# Reading the interface of a three-helix minibinder on a bacterial acetyltransferase

## The surface under the binder

The binder covers a mostly hydrophobic surface, built around an exposed loop and flanked by strands, helices and a few acidic residues. The target is the [Ribosomal protein uS5]-alanine N-acetyltransferase from Vibrionales, an enzyme that acetylates a ribosomal protein. The binder is a 63-residue minibinder. Nothing here has been measured at the bench: the structures and the effects on binding are all computed.

Target sequence: MLSKPLPCIVTKRTRIEILPASDANLMCAFYAENKAHLAPWSPLCDADYYTENYWRNELESALNEYREGTNFKFVALNHDHTKIVGVVNFTGVIRGVFNACFLGYAIDDNHQQKGLMTEMLTAVIAHMFEEEGLHRIMANYMPANIASERVLTKLNFEHEGYARDYLKIAGKWEDHVLTALINDNA

Starting binder sequence: NEERRREIRDTIADLQRKLAEAEHPSYANRSGWIGKFPSSRRAFIKFLRSLIVLAKAMLAALN

Predicted structure:
Amino acid sequence: MLSKPLPCIVTKRTRIEILPASDANLMCAFYAENKAHLAPWSPLCDADYYTENYWRNELESALNEYREGTNFKFVALNHDHTKIVGVVNFTGVIRGVFNACFLGYAIDDNHQQKGLMTEMLTAVIAHMFEEEGLHRIMANYMPANIASERVLTKLNFEHEGYARDYLKIAGKWEDHVLTALINDNA
Amino acid sequence: NEERRREIRDTIADLQRKLAEAEHPSYANRSGWIGKFPSSRRAFIKFLRSLIVLAKAMLAALN
């Protein structure tokens, strides 16, 4: 089978793509600009994370993963293609009788609380259900992360449980609320 | 039926492959992008193991 076409998911305010390695500078800028506001909710990372070479390699890997259907790491840009406004990751993709994945995301600090994350997630979740055929998307968040709770609630994610010491964030093991969204059409 | 058994066996094989990959020392360098992420390597390994147990139970129930 020929390689599947690269997606271009257009929303009111964004274009959502599998970003080419030639745009690694945009990823580097996104994470440098958003380091402080993402830090409370994110695992610790190496200094390499803030270099263009790291992102060039990561974007090449993400393209290969997309083509293989093993991970789906989307980047949302403004319509001018000058700035990344967010990222949306679907990882841990398991086909067969589970047909499920995990959702992760980040949004630019200056775009918080303007409905943008909901706009982006609505579009990429629809793509994952309709084009990639997934049945179930899991999203887990730290209890203190009220912004994520609100976004997931708006998107009709439902509570499924609570995991103690689920993920090491900023050097410390943190509990997470476990949620999922089910594809009603499949 | 036999199609359902085959699907479950294929799922188990895929999960076992993913588990072996996640347990490989180099996996830590393949973390997802920073953001609001659902799992560490430890949590993902535990999740995969739980799904393998469940899938094997599903297969046994069809026999």

The target loop from Gly92 to Phe98 lies at the centre, with Ile94, Val97 and Phe98 offering greasy side chains. Phe102 and Met138 extend that surface. To one side are target Ser42 and Pro43, near the acidic Glu58 and Glu65; to another are Tyr166, Leu167, Lys168 and Trp173. In the starting model, binder helices 1 and 3 lie over the central loop, while the binder loop before helix 3 reaches toward the sides.

## Helix 1, helix 3 and the connecting loop

Trial 1 makes K18S/F44V. In the starting design, binder Lys18 on helix 1 lies against target Ile94, and binder Phe44 on helix 3 sits against target Gly92 and Phe102. Predicted affinity decreases, and the starting design remains the best design so far. The model gives no dependable placement for the new side chains. Both are smaller than the ones they replace, so lost contact area is a plausible cause, but the two edits cannot be separated.

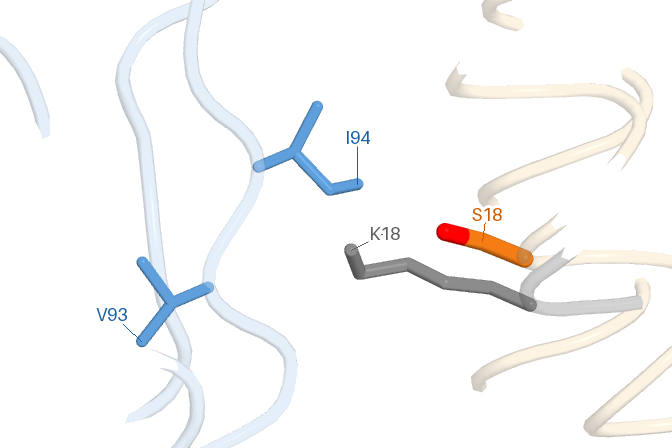
Close-up of K18S, with the old side chain gray, the new one orange, and target residues Val93 and Ile94 blue. Here and below, any dashes link polar atoms that lie close in one sampled model; the text follows the consensus of the predictions, so the two can differ.

Trial 2 makes L15F/S39D. Binder Leu15 on helix 1 nestles against target Ile94 and Phe98, while binder Ser39, at the start of helix 3, only skims target Tyr166 and Leu167. The modelled interaction gets much weaker, so the edits are dropped. No trustworthy contacts emerge for either residue. A bulkier ring at 15 and a new negative charge at 39 could each be at fault.

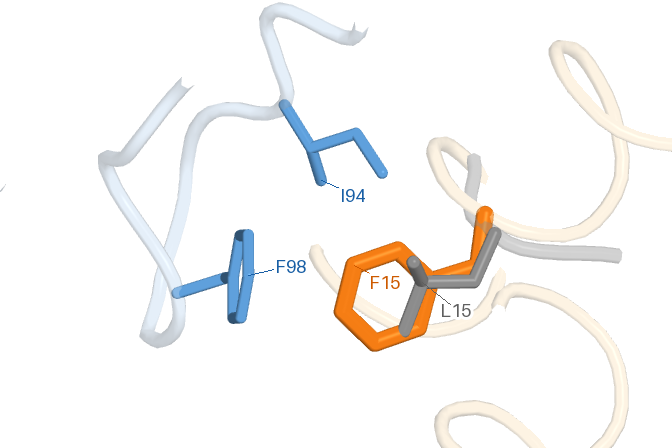
Close-up of L15F beside target residues Ile94 and Phe98.

Trial 3 makes K36R/R42I. Binder Lys36, in the loop, packs against target Trp41 and Tyr105 and pairs with Tyr105 backbone to backbone; binder Arg42, on helix 3, rests on target Trp173. Predicted affinity is essentially unchanged, and the best design so far stays in place. Arg36 keeps its predecessor's contacts and adds hydrogen bonds to target Gln112 and Asn145, whereas Ile42 loses Trp173. The gain and the loss may roughly cancel.

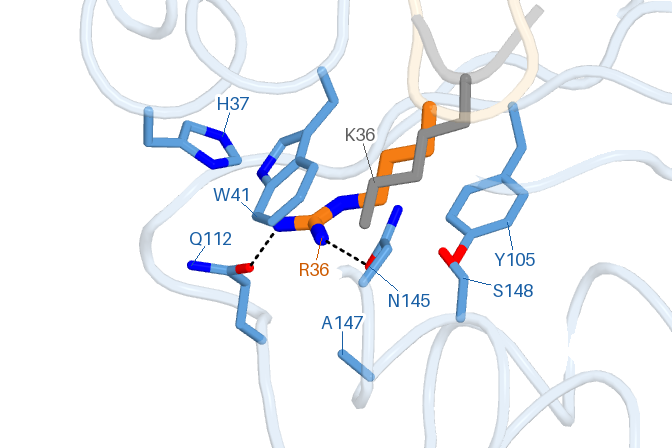
Close-up of K36R among target residues Trp41, Tyr105, Gln112 and Asn145.

## The core around Ile94, Val97 and Phe98

Trial 4 makes E7S/T11H, both on helix 1. Binder Glu7 packs against target Val97. Binder Thr11 touches Val97 and Phe98, and its side chain hydrogen-bonds to the backbone of Val97. The pair is expected to reduce affinity by a large margin and is not kept. The modelled complex is too uncertain to show what replaces those contacts. Histidine is much larger than threonine and may not fit the same space, though the change at 7 could contribute too.

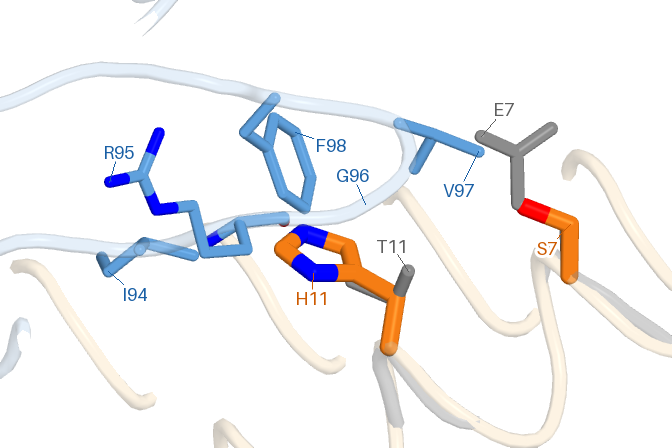
Close-up of E7S and T11H, laid onto the earlier design's pose, near target residues Ile94, Val97 and Phe98.

Trial 5 makes L15Y/R42E. Binder Leu15 again starts against target Ile94 and Phe98, and binder Arg42 against target Trp173. Predicted affinity is far lower, and the best design so far is unchanged. Neither new residue has a reliable position. Tyrosine brings size and a polar hydroxyl to a greasy site, while glutamate reverses the charge at 42; the trial does not say which matters more.

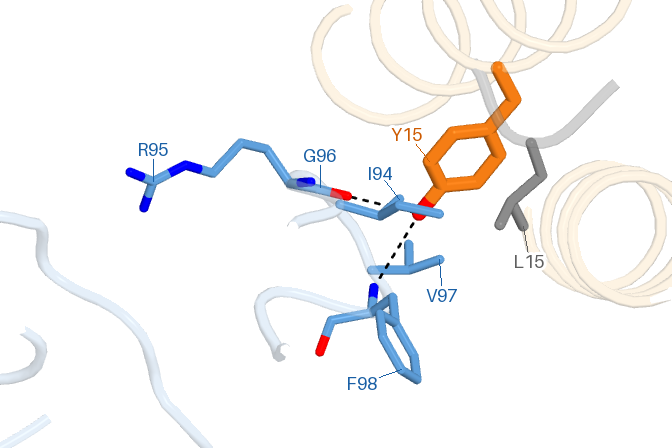
Close-up of L15Y near target residues Ile94, Val97 and Phe98.

Trial 6 makes L15F/A55V. Here binder Leu15 is joined by binder Ala55, a small helix 3 residue that touches target Phe98. The modelled interaction weakens sharply, and neither edit is carried forward. Once more the new contacts cannot be read with confidence. Both side chains grow next to Phe98, so crowding is a reasonable inference, with the blame still shared.

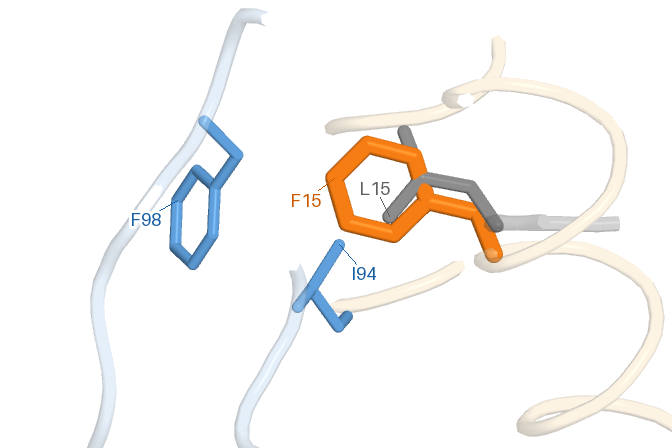
Close-up of L15F with target residues Ile94 and Phe98.

Trial 7 makes F47L/L51W on helix 3. Binder Phe47 spans target Ile94, Phe102 and Met138, and binder Leu51 packs on Phe98. Predicted affinity stays about where it was, so the best design so far is retained. Leu47 holds only Phe102, but Trp51 reaches Ile94, Phe98 and Ala100. Binder Ser40 also gains a side-chain hydrogen bond to the backbone of target Tyr166, while Ala55 loses Phe98. Hydrophobic area surrendered at 47 may be recovered at 51.

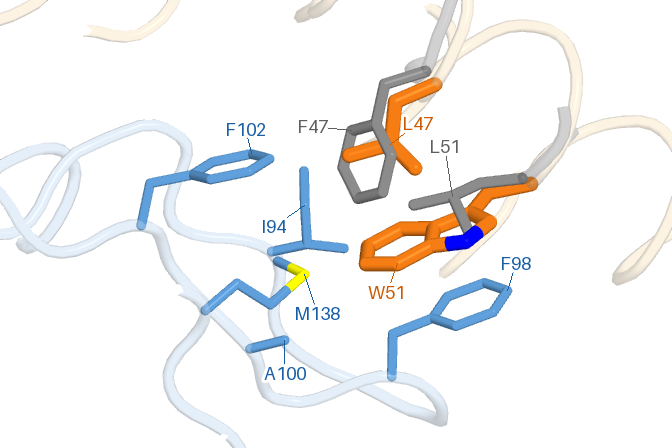
Close-up of F47L and L51W near target residues Ile94, Phe98, Phe102 and Met138.

Trial 8 makes L15E alone, replacing the leucine that sits on target Ile94 and Phe98. It is expected to reduce affinity greatly, and Leu15 stays. The new side chain has no dependable placement, but this time the effect belongs to one edit. A negative charge facing two hydrophobic residues, with no positive partner seen there, is the likely problem.

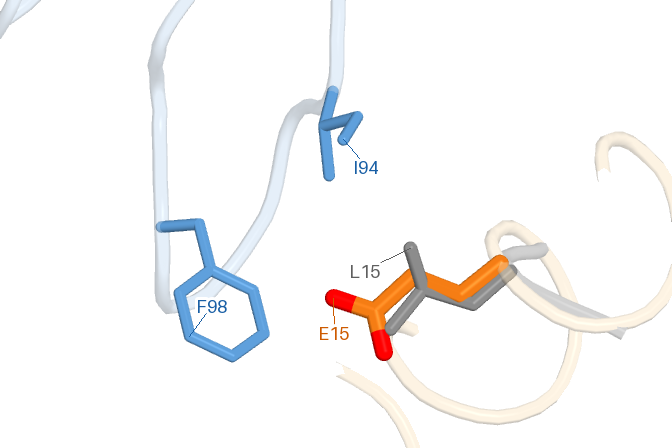
Close-up of L15E, laid onto the earlier design's pose, with target residues Ile94 and Phe98.

## Along helix 3

Trial 9 makes S40P. Binder Ser40, near the start of helix 3, lies against target Leu167. Predicted affinity is lower, and the serine is kept. The model offers no firm contacts for Pro40. Its contacts therefore do not explain the loss, though proline's rigid backbone may disturb this stretch.

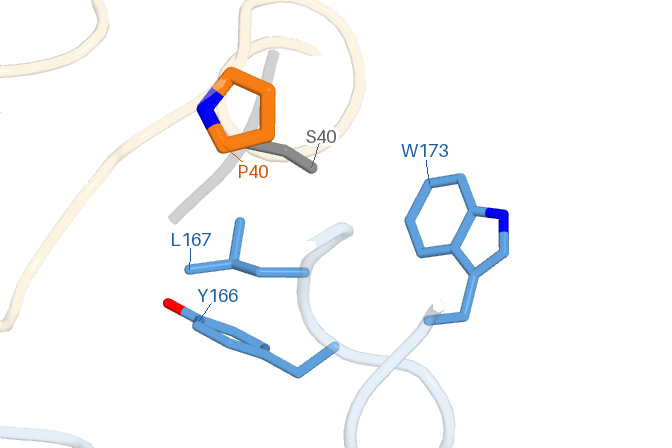
Close-up of S40P near target residues Tyr166, Leu167 and Trp173.

Trial 10 makes L51E, further along the helix, where binder Leu51 packs on target Phe98. The modelled interaction becomes much weaker, and the best design so far does not change. No reliable new contacts appear. As the only edit, it carries the whole effect, and a charge placed against an aromatic, greasy surface is the probable reason.

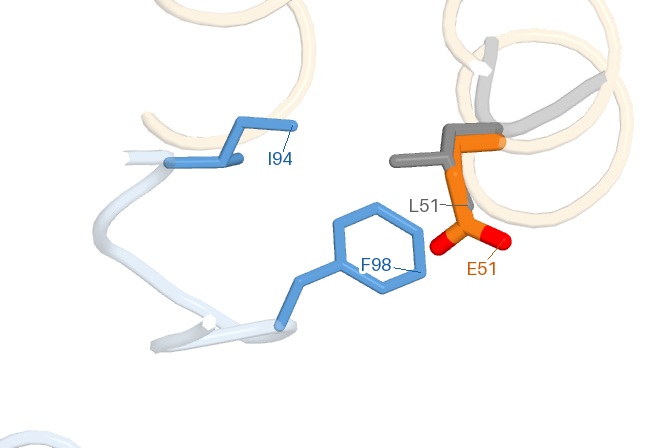
Close-up of L51E, laid onto the earlier design's pose, with target residues Ile94 and Phe98.

## The loop and the start of helix 3

Trial 11 makes F37H/S40Y. Binder Phe37, in the loop, comes only marginally near target Asn140, and binder Ser40 rests on target Leu167. Predicted affinity increases by a large margin, and this variant becomes the best design so far. The binder shifts on the target. His37 now packs on Pro43, and Tyr40 covers Pro43, Leu167 and Ile169. Binder Trp33 leaves Met27, Trp55 and Leu59 for Ser42 and Pro43, while the backbone of binder Gly32 hydrogen-bonds to Glu58. Tyrosine's larger aromatic surface probably helps, but the share owed to each edit is unresolved.

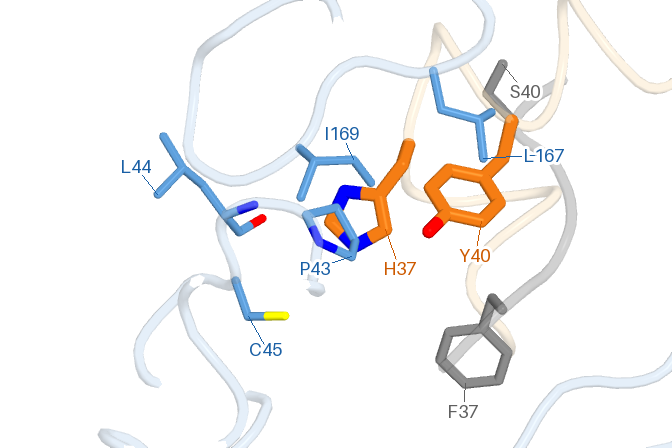
Close-up of F37H and S40Y, with the old binder laid onto the new pose, around target residues Pro43, Leu167 and Ile169.

Trial 12 makes I8Y/S31K on that new background. Binder Ile8, on helix 1, grazes target Val97, and binder Ser31, in the loop, lies at the margin of target Glu58, Ser61 and Glu65. Predicted affinity decreases, so both edits are set aside. Tyr8 does pack on Val97, but Lys31 makes no firmer contact than serine did, despite its charge being opposite to the glutamates'. Meanwhile Trp33 loses Ser42, Tyr40 loses Ile169 and Met58 loses Val97. Those losses may outweigh the gain at 8.

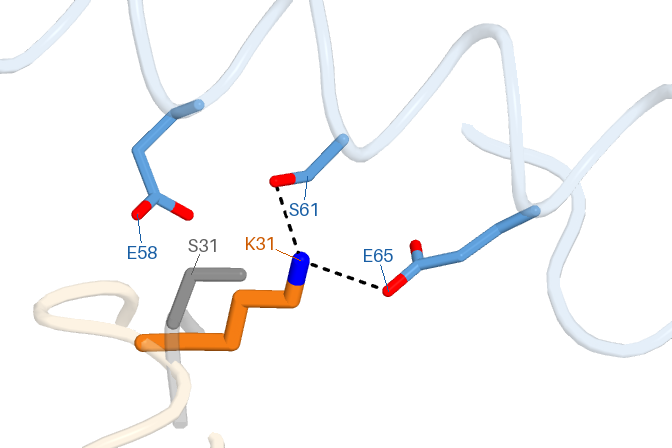
Close-up of S31K near target residues Glu58, Ser61 and Glu65.

Trial 13 makes G35A, in the loop; binder Gly35 has no steady contact with the target in the current design. The modelled interaction gets stronger, and the alanine is carried forward in a new best design so far. Ala35 has no steady target contact either, so the contacts do not explain the improvement. Alanine is less flexible than glycine, which might steady the loop.

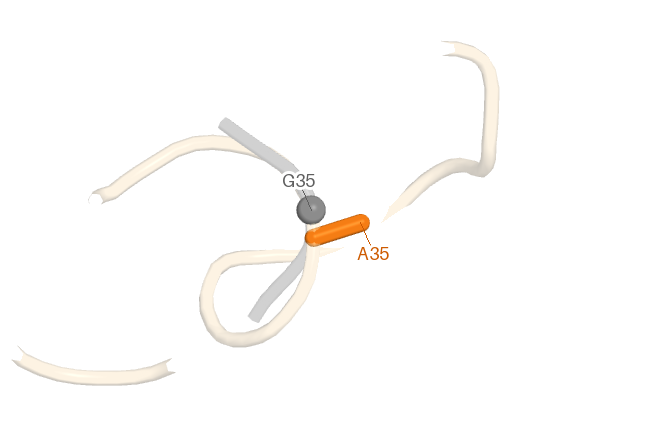
Close-up of G35A, where no target residue is close enough to be drawn.

## Helix 1's outer end and the central loop

Trial 14 makes R4W/F47L. Binder Arg4, near the start of helix 1, hardly meets target Val97, while binder Phe47 packs on target Phe102 and Met138. Predicted affinity is much lower, and the best design so far stands. Trp4 gains Val97, but Leu47 keeps only Phe102. Lys18 and Leu51 both lose Ile94, and the hydrogen bond from binder Ser31 moves from Glu65 to Ser61. The smaller side chain at 47 gives up hydrophobic contact, yet the pair leaves its separate cost open.

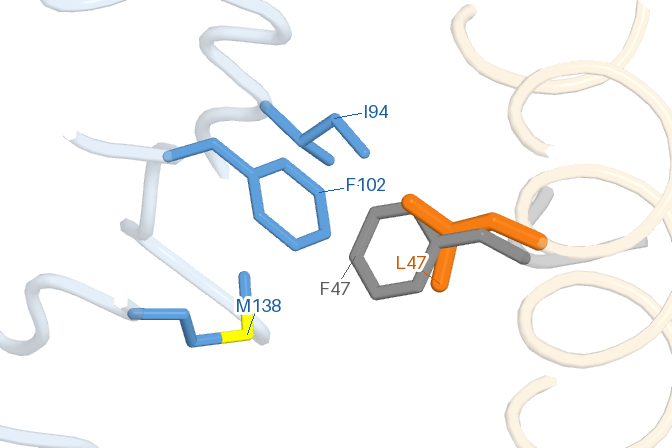
Close-up of F47L near target residues Ile94, Phe102 and Met138.

Trial 15 makes R4A/L15T. Binder Arg4 is still marginal to target Val97, and binder Leu15 still packs on target Ile94 and Phe98. The edits are expected to reduce affinity strongly and are not adopted. Ala4 remains marginal, and Thr15 has only a slight contact with Ile94. Glu7 swaps its packing on Val97 for Gly96 and a backbone pairing with Val97; Thr11 gains a hydrogen bond to the backbone of Arg95 but loses Phe98. Ser31 also loses Glu65. Threonine, smaller and more polar than leucine, probably fills the greasy site poorly.

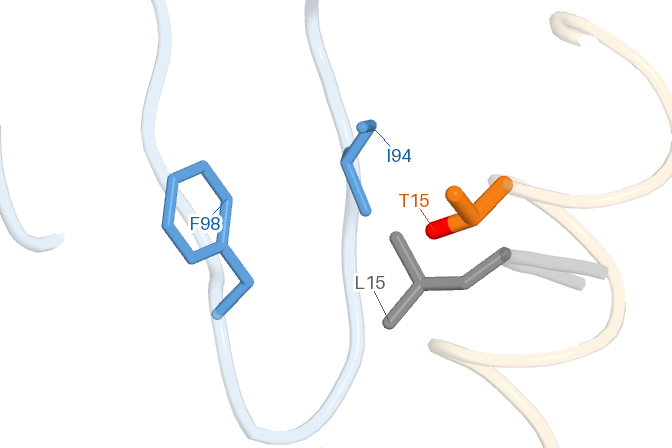
Close-up of L15T near target residues Ile94 and Phe98.

## The flanks near Lys168 and Pro43

Trial 16 makes S39D alone. Binder Ser39 now packs on target Leu167, Lys168 and Trp173, and its side chain hydrogen-bonds to the backbone of Lys168. Predicted affinity falls steeply, and Ser39 is retained. The aspartate cannot be placed reliably. Attraction to the positive Lys168 evidently does not rescue the model; a larger, charged group may simply suit this close contact less well than serine.

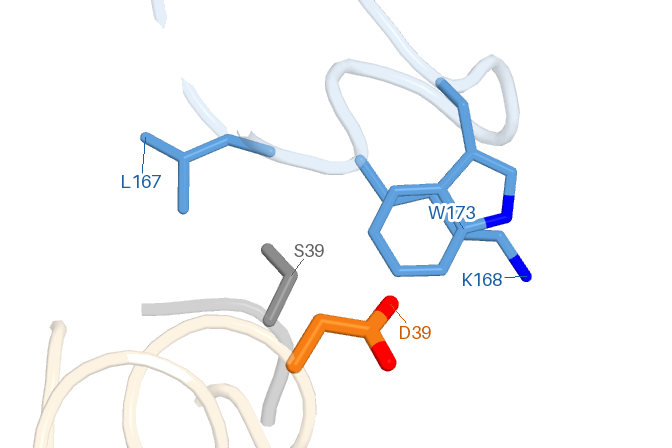
Close-up of S39D near target residues Leu167, Lys168 and Trp173.

Trial 17 makes W33P. Binder Trp33, in the loop, packs on target Ser42 and Pro43. The modelled interaction is far weaker, and the tryptophan stays. Pro33 has no steady contact with the target, and the hydrogen bond between binder Ser31 and target Glu65 disappears as well. Losing a broad aromatic surface is the likeliest reason.

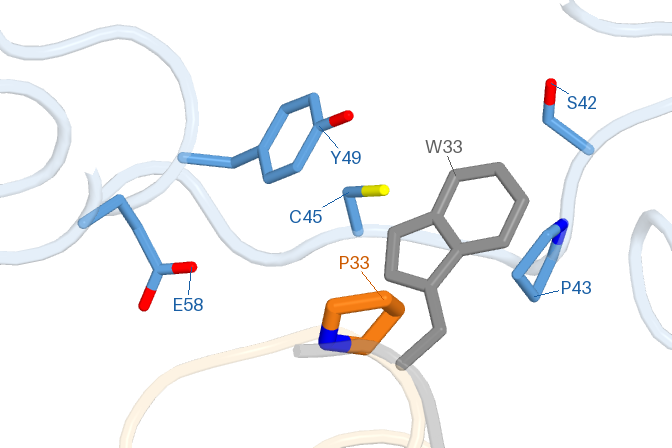
Close-up of W33P near target residues Ser42, Pro43 and Glu58.

## What this target wants from a binder

The overall best design is the variant from trial 13, which differs from the start by G35A, F37H and S40Y. Its predicted affinity is far higher than the starting design's.

Final binder sequence: NEERRREIRDTIADLQRKLAEAEHPSYANRSGWIAKHPSYRRAFIKFLRSLIVLAKAMLAALN

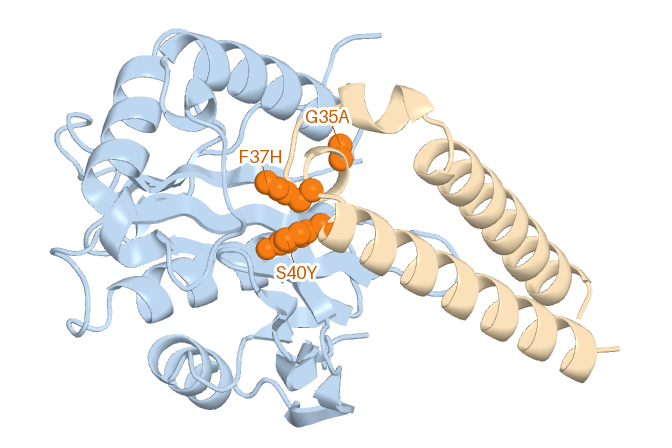
The whole final complex, with the target pale blue, the binder pale orange, and the side chains that differ from the start shown as orange spheres.

The predictions favor a hydrophobic core over target Ile94 and Phe98. Leucine is the best choice tested at binder position 15: glutamate is clearly unfavorable on its own, and phenylalanine, tyrosine and threonine appear only in pairs that do much worse. Position 51 also wants a hydrophobic side chain. Glutamate alone is costly there, whereas tryptophan is tolerated alongside F47L. Whether leucine at 47 is harmful by itself remains open.

Beside that core, the predictions favor keeping Glu7 and Thr11 near Val97, though their replacements were tested only together. At the Pro43 side, they favor a large aromatic at 33 and the combination of His37 and Tyr40; proline is unfavorable at 33 and, in the starting background, at 40. Near Lys168, a small, uncharged serine at 39 is preferred to aspartate. Alanine at 35 helps without touching the target, a reminder that contacts are not the whole story.

The main things to avoid are charges buried against the greasy loop, and edits that gain one contact while loosening several others.